Engineer: The target is Gar1, an H/ACA RNA-protein complex protein from Candidatus Marsarchaeota, possibly just one domain of it. The binder is a nanobody, numbered sequentially along its chain.

Target sequence: MKKLGKVLHVSPVTKRLILRCSEQLLPKGYVVDATGFVVGKIDDVFGPVTRPYCAVKLARGIDPEKYVGSQLFVVDVAEKSKNLRKAY

Starting nanobody: QVQLQESGGGSVQAGGSLTLSCAASGYTESIISMGWFRQAPGKENEGVAAIIIGFDLPTYADSVKGRFTISRDNAKDTVYLRMNSLKPEDTAIYYCASIPEDDSGDIGREYWGQGTQVTVSS

Predicted starting complex, target first:
């Protein structure tokens, strides 16, 4: 898993976590905490190409303000999606 | 509703091994991640290991890397934590947790098991 960035604030309109991210092109990654447990997904990347911002949509019912100031990580699973078999 | 049942806890001497299991049932959405968390007396809950189920992508806390292995049985809805080279500081209640994803790609509400005790004596 790779560092995504530290949460700067919560968007008042979309309620997404806003952070500066280390990688611009993570369209299908899961956002994880320091342990690797999934907490959300990236759903937008915007701003300057050399230093972009990422918007993270958290799991339902989680208070996004509790993550302000936290370091988050990303696991890119787009390349692995074809290995998914019916497990349930 | 989702139910998680841990098993496999117990007492061992330092250097020993245990394997925990977590059986999931009752889910209506796809479970995308399962993980193990632990809480020692007087300490905060900490993550131990997690796996993104559909992609078999295991992750570990630094304190357990090389000693613990998370895995899953595709034929059974069960996730395992194999714990080797156990130390007294691994003594804790171990909890299984799960995260579902709906068809829209939204990450759903997390579910937790009741916990299983692991005690490692010196």
């Amino acid at each position: 898993m790779k560092k995504l960035g530290k949460v700067l604030h919560v968007s008042p309109v979309t309620k997404r976590l806003i952070l500066r991210c280390s990688e611009q092109l993570l369209p299908k990654g899961y956002v994880v905490d320091a342990t690797g447990f999934v907490v959300g997904k990236i759903d937008d990347v915007f701003g300057p190409v050399t230093r972009p911002y990422c918007a993270v949509k958290l799991a339902r019912g989680i208070d996004p303000e509790k993550y302000v100031g936290s370091q988050l990580f990303v696991v890119d699973v787009a390349e692995k999606s074809k290995n998914l078999r019916k497990a349930y | 509703q989702v139910q998680l049942q841990e098993s496999g806890g117990g007492s061992v001497q330092a250097g020993g091994s245990l394997t925990l299991s977590c059986a999931a049932s009752g889910y209506t959405e796809s479970i995308i991640s399962m993980g193990w968390f632990r809480q020692a007396p007087g300490k905060e809950n900490e993550g131990v290991a997690a796996i993104i189920i559909g992609f078999d992508l295991p992750t570990y806390a630094d304190s357990v890397k090389g000693r613990f292995t998370i895995s899953r049985d595709n034929a059974k809805d069960t996730v395992y934590l194999r714990m080797n080279s156990l130390k007294p500081e691994d003594t804790a209640i171990y909890y299984c947790a799960s995260i579902p994803e709906d068809d829209s790609g939204d990450i759903g509400r997390e579910y937790w098991g009741q916990g299983t005790q692991v005690t490692v004596s010196s």

Which site does it cover?

Analyst: It spans the target's strand residues Y30, G40, K41 and V75, the largely hydrophobic loop from T35 to V38, and another loop carrying A59 and R60. All structures and binding effects here are computed predictions rather than measurements.

Engineer: Each mutant is compared with the reference, our best design so far. What does G108R in CDR3 do?

Analyst: It scores about level with the reference, which stays. Glycine only grazes target A59 and R60, while arginine rests against R60. The pose shifts, and the binder gains contact with target I62 but loses some with Y30 and V38, perhaps an even trade.

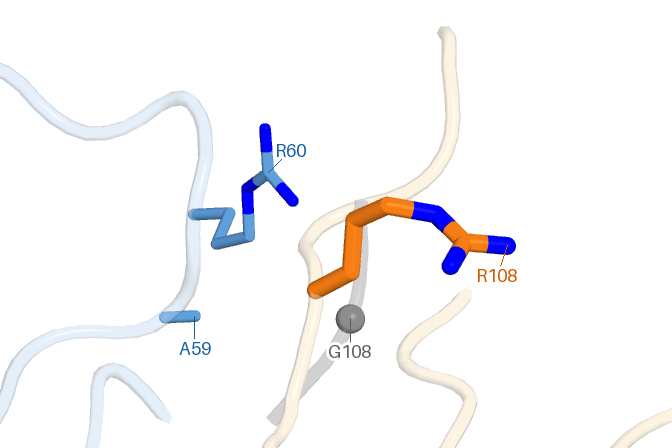
G108R near target A59 and R60, with the old side chain gray, the new one orange and target residues blue. Only one of the repeated predictions is pictured each time, with dashes for its possible hydrogen bonds; the description keeps to bonds found in a majority of the models.

Engineer: And E101Y/I107E, both in CDR3?

Analyst: Predicted affinity falls sharply, and no reliable pose emerges. Binder E101 has a hydrogen bond to target Y30 and a salt bridge to K41, while I107 nestles among target Y30, V38, G40, K41 and A59. Removing one charge and putting another in that snug spot could both hurt.

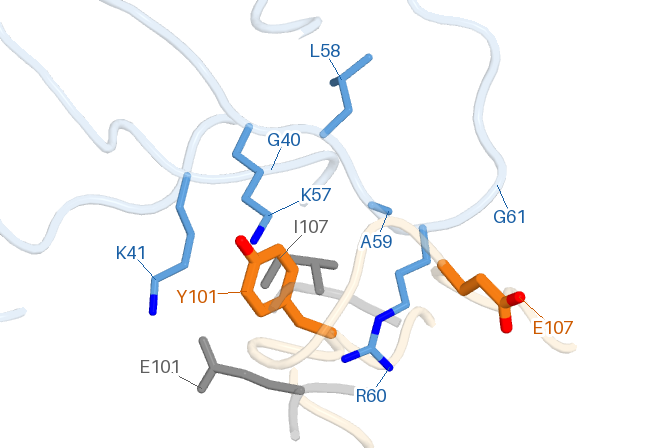
E101Y/I107E laid onto the earlier pose, near target G40, K41, A59 and R60.

Engineer: What about A50L/L57Y in CDR2?

Analyst: That scores far below the reference. Binder A50 sits against target F37, and L57 skims target V75. The larger side chains may not fit, though the mutant's placement is too uncertain to tell.

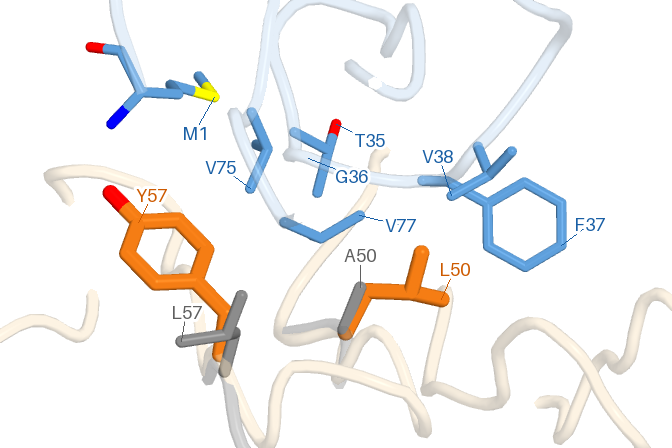
A50L/L57Y laid onto the earlier pose, near target F37 and V75.

Engineer: How does I32V/F55L fare?

Analyst: Predicted affinity rises, making this the reference. In CDR1, valine keeps isoleucine's contact with target Y30. In CDR2, leucine meets target A78, where phenylalanine lay against V77, K80 and S81. Smaller hydrophobic groups may settle more easily, but neither change is tested alone.

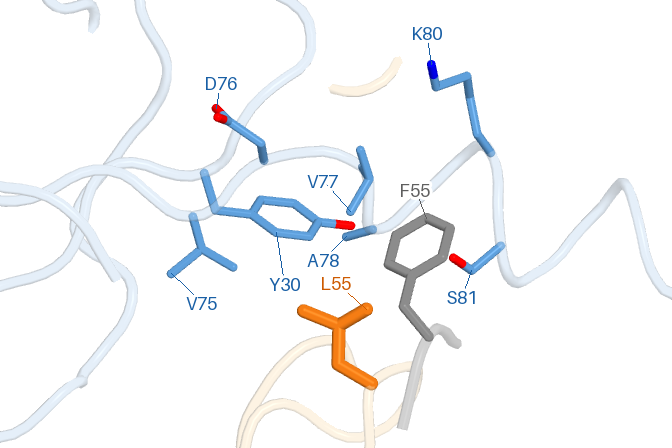
F55L with target V77, A78, K80 and S81.

Engineer: From there, L57V/I107A?

Analyst: It scores below the reference, without a dependable pose. Binder L57 now leans on target V75, and I107 fills the space between target Y30 and A59. Shortening both probably sacrifices hydrophobic contact.

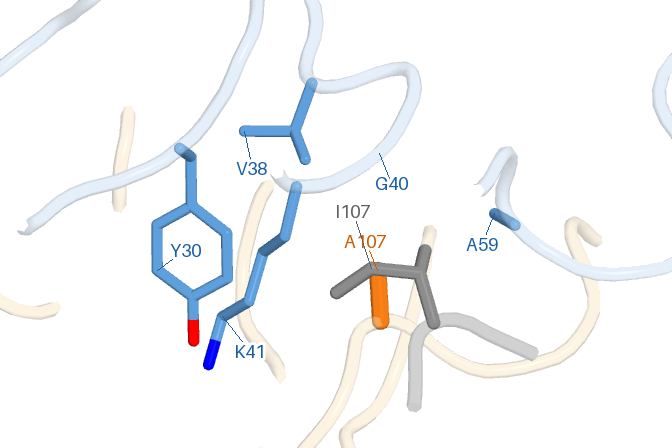
I107A with target Y30, V38, G40, K41 and A59.

Engineer: What happens with I52D/I107V?

Analyst: Predicted affinity falls steeply, and the binder cannot be placed with confidence. Its CDR2 residue I52 touches target Y30, V38 and V75, a nonpolar patch where aspartate is likely costly to bury. Trimming binder I107 may add to the loss.

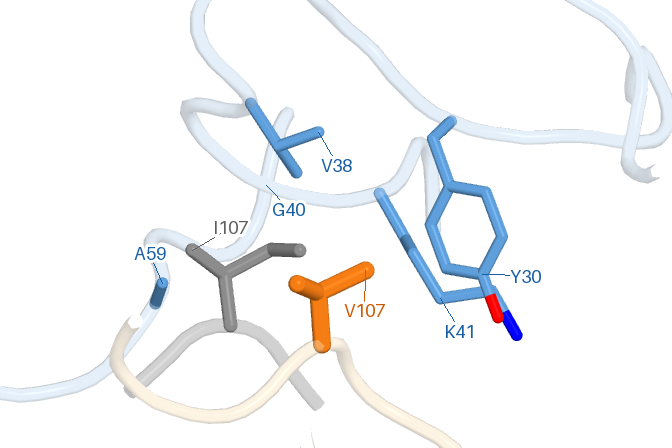
I107V with target Y30, V38, G40, K41 and A59.

Engineer: And S30G/I99V?

Analyst: This scores above the reference and replaces it. Binder position 30 has no lasting target contact either way. In CDR3, valine meets target F37 and A59, where isoleucine met V38. Binder S33 gains a hydrogen bond to target V38's backbone, while E101 loses its polar contacts. A closer fit against that loop may outweigh the loss.

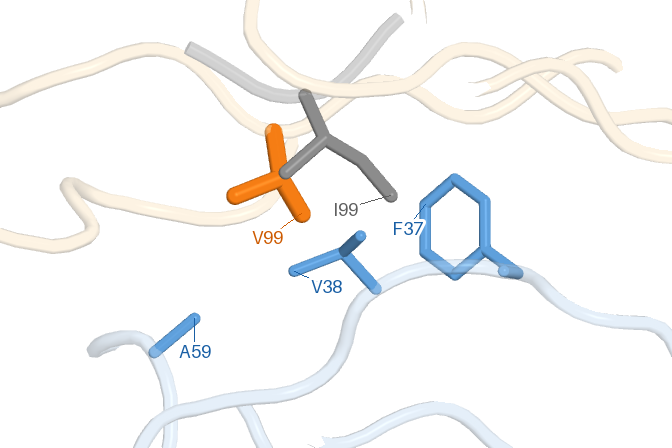
I99V with target F37, V38 and A59.

Engineer: How about S98K/I107V in CDR3?

Analyst: The mutant scores well below the reference. Lysine loses serine's faint contact with target F37. Valine keeps much of isoleucine's footprint but swaps target Y30 for V38 and gains a backbone bond to R60. Binder E101 regains its polar contacts, yet S33 loses target F37 and its bond to V38, which may matter more.

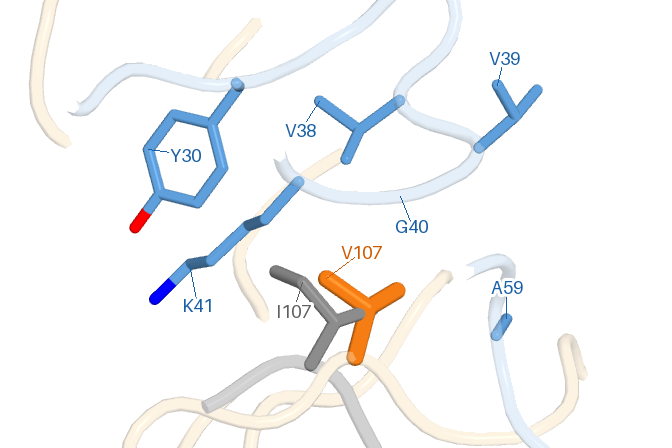
I107V with target Y30, V38, G40, K41 and A59.

Engineer: What does T59V/G108D give?

Analyst: A large fall in predicted affinity, with no trustworthy pose. Binder T59 in CDR2 hydrogen-bonds to target T35's backbone, which valine's side chain cannot do. Aspartate also adds bulk and charge where glycine grazes target A59 and R60, so the blame is unresolved.

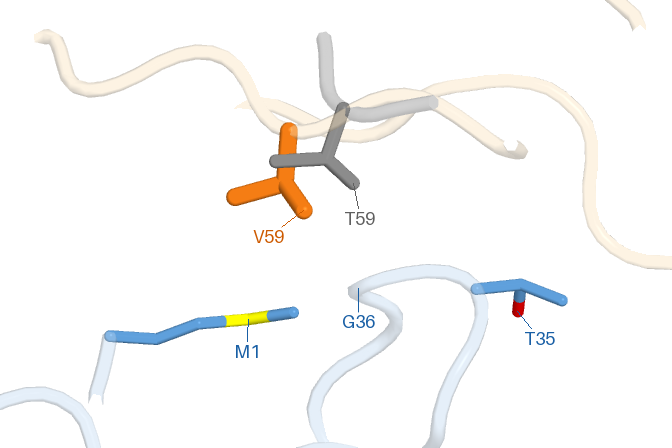
T59V with target M1, T35 and G36.

Engineer: And G108S/E110R, both in CDR3?

Analyst: Predicted affinity falls. Serine gains a backbone bond to target R60, while arginine gives up glutamate's backbone bond to R60 and contact with I62, touching target F37 instead. Binder S33 again loses its hold on target F37 and V38, a possible cause.

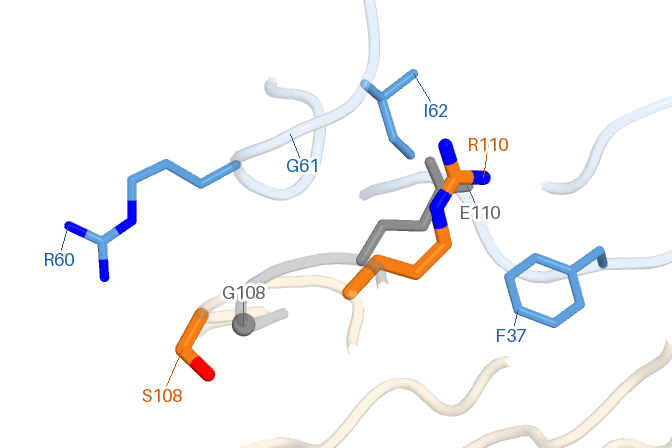
G108S/E110R with target F37, R60, G61 and I62.

Engineer: What about G54E alone, in CDR2?

Analyst: Predicted affinity is essentially unchanged, so the reference stands. Glutamate adds a hydrogen bond to target Y30 where glycine had no stable contact. An exposed bond may merely replace one to water.

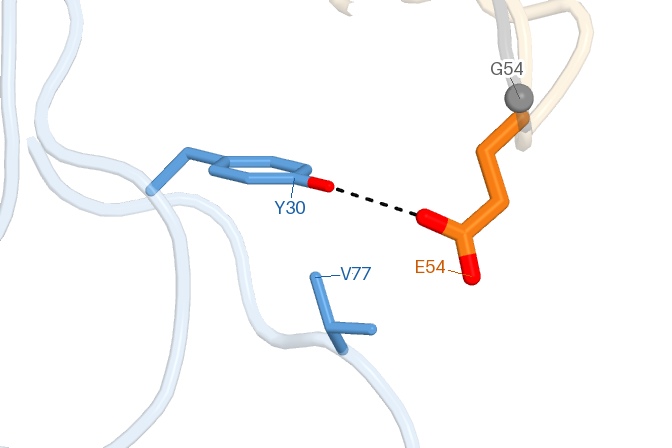
G54E with target Y30 and V77.

Engineer: How does S33D/A50S compare?

Analyst: It scores far below the reference, and its pose is unresolved. Binder S33 fits against target F37 and V38, bonding to the latter's backbone, while A50 touches target T35, G36 and F37. Added charge and polarity probably suit this tight, hydrophobic spot poorly.

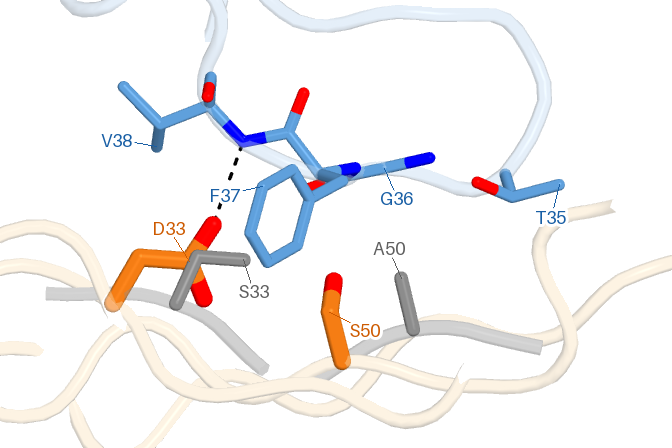
S33D/A50S with target T35, G36, F37 and V38.

Engineer: And V32L/I52P?

Analyst: Predicted affinity falls heavily. Leucine keeps valine's contacts with target Y30 and V38, but proline touches only target G36, abandoning isoleucine's Y30, V38 and V75. That lost packing is the likelier cause, and proline may also distort CDR2.

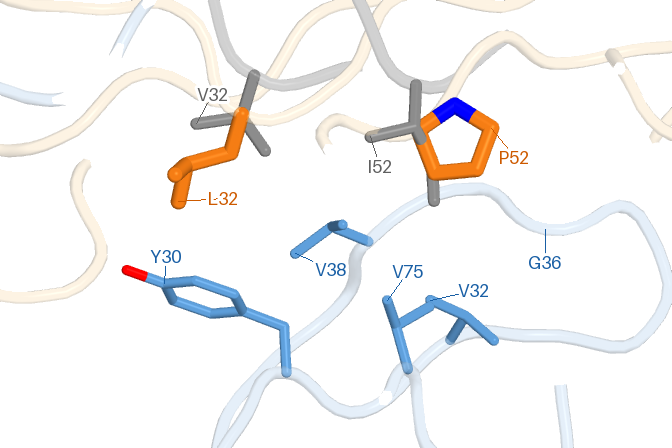
V32L/I52P with target Y30, G36, V38 and V75.

Engineer: What comes of E29D/R109E?

Analyst: It scores above the reference, and both changes carry forward. Neither acid at binder position 29 holds a target contact. In CDR3, arginine lay against target R60, which glutamate only brushes. Relief of like-charge repulsion may help, as may binder E101 regaining target Y30 and L57 regaining V75.

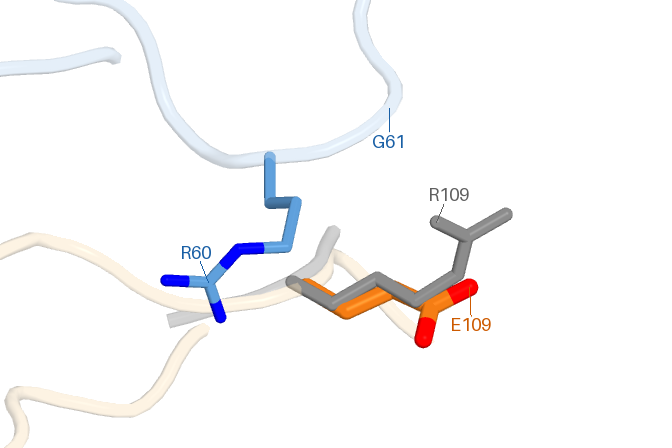
R109E with target R60 and G61.

Engineer: Then T59I/S98Y?

Analyst: This lands far below the reference in score. Isoleucine touches target M1 and G36 but loses threonine's bond to T35, and tyrosine loses serine's slight contact with target F37. Binder S33 also lets go of target F37 and V38, suggesting a disturbed fit along that loop.

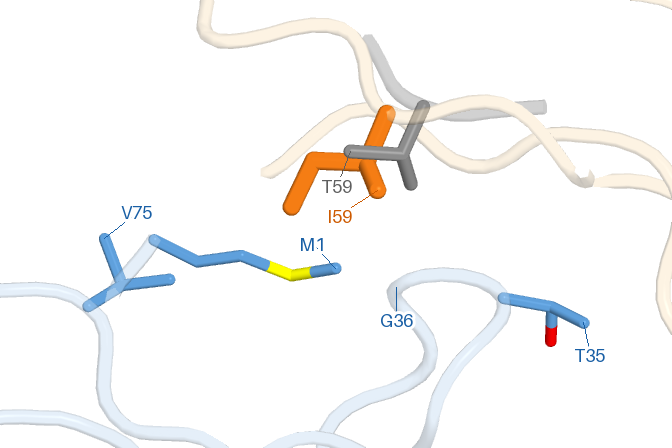
T59I with target M1, T35 and G36.

Engineer: What does E101Y do by itself?

Analyst: Predicted affinity falls. Tyrosine still hydrogen-bonds to target Y30, but glutamate's packing there and salt bridge to K41 disappear, as does binder G105's bond to K41. An acid seems better suited beside that lysine.

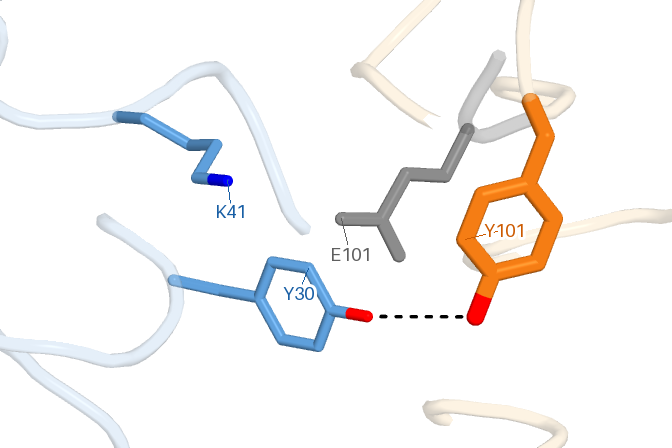
E101Y with target Y30 and K41.

Engineer: And I52L/S98T?

Analyst: It scores much lower than the reference. Leucine keeps target Y30 and V75 but misses V38, while threonine, like serine, hardly reaches target F37. Binder S33, A50 and L57 lose contacts too. Side-chain shape may matter, though such mild substitutions don't fully explain so large a drop.

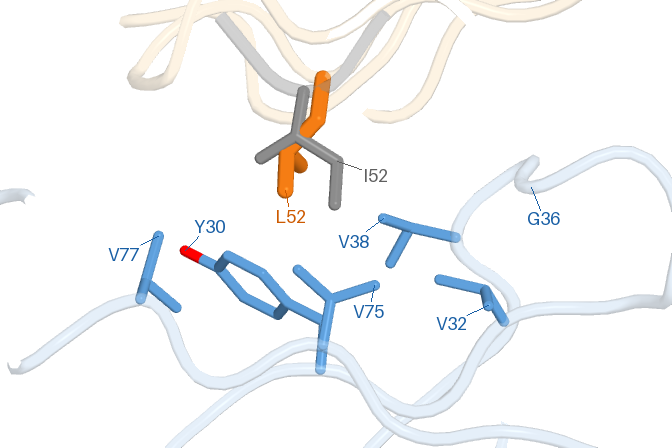
I52L with target Y30, V38 and V75.

Engineer: What about E110L?

Analyst: Predicted affinity rises, and the change is kept. Glutamate touches target F37, whereas leucine spans F37 and I62 and forms a backbone bond to R60. Binder D106 loses a salt bridge to target K57, and I107 its backbone bond to R60, but a hydrophobic group between two hydrophobic residues plausibly more than compensates.

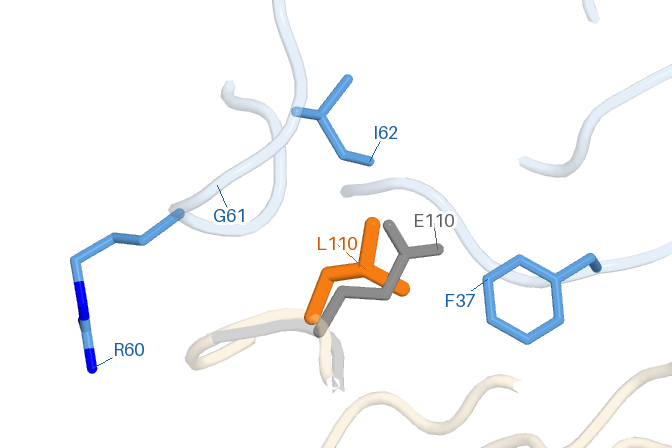
E110L with target F37, R60, G61 and I62.

Engineer: Which design is best overall?

Analyst: The one carrying E29D/S30G/I32V/F55L/I99V/R109E/E110L. It scores far above the start, with a confidently modeled interface.

Final nanobody: QVQLQESGGGSVQAGGSLTLSCAASGYTDGIVSMGWFRQAPGKENEGVAAIIIGLDLPTYADSVKGRFTISRDNAKDTVYLRMNSLKPEDTAIYYCASVPEDDSGDIGELYWGQGTQVTVSS

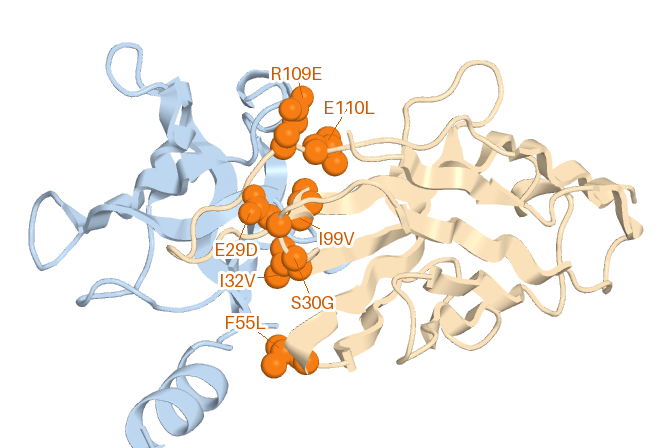
The final complex, with the target pale blue, the binder pale orange and side chains that differ from the start as orange spheres.

Engineer: So what does this target want from a binder?

Analyst: The predictions favor close hydrophobic cover of target F37, supplied by binder A50, framework F37, A97, V99 and L110, with that leucine also reaching target I62. They favor isoleucine at binder 52, against target Y30, V38 and V75, and at 107, against target Y30, G40, K41 and A59. Modest hydrophobic residues suit binder 32 and 55.

The favored polar anchors are binder S33 and T59 bonding to the target's backbone at V38 and T35, binder E101 meeting target Y30 and K41, and CDR3 backbone bonds to target R60, with glutamate rather than arginine nearby at binder 109.

The predictions argue against charge at binder 33, 52 or 107, extra bulk at 50 or 98, reshaping either isoleucine, and removing the hydroxyl at 59. Those warnings come from paired changes, so individual blame is uncertain. Only E101Y isolates a loss, and it favors keeping the acid beside target K41.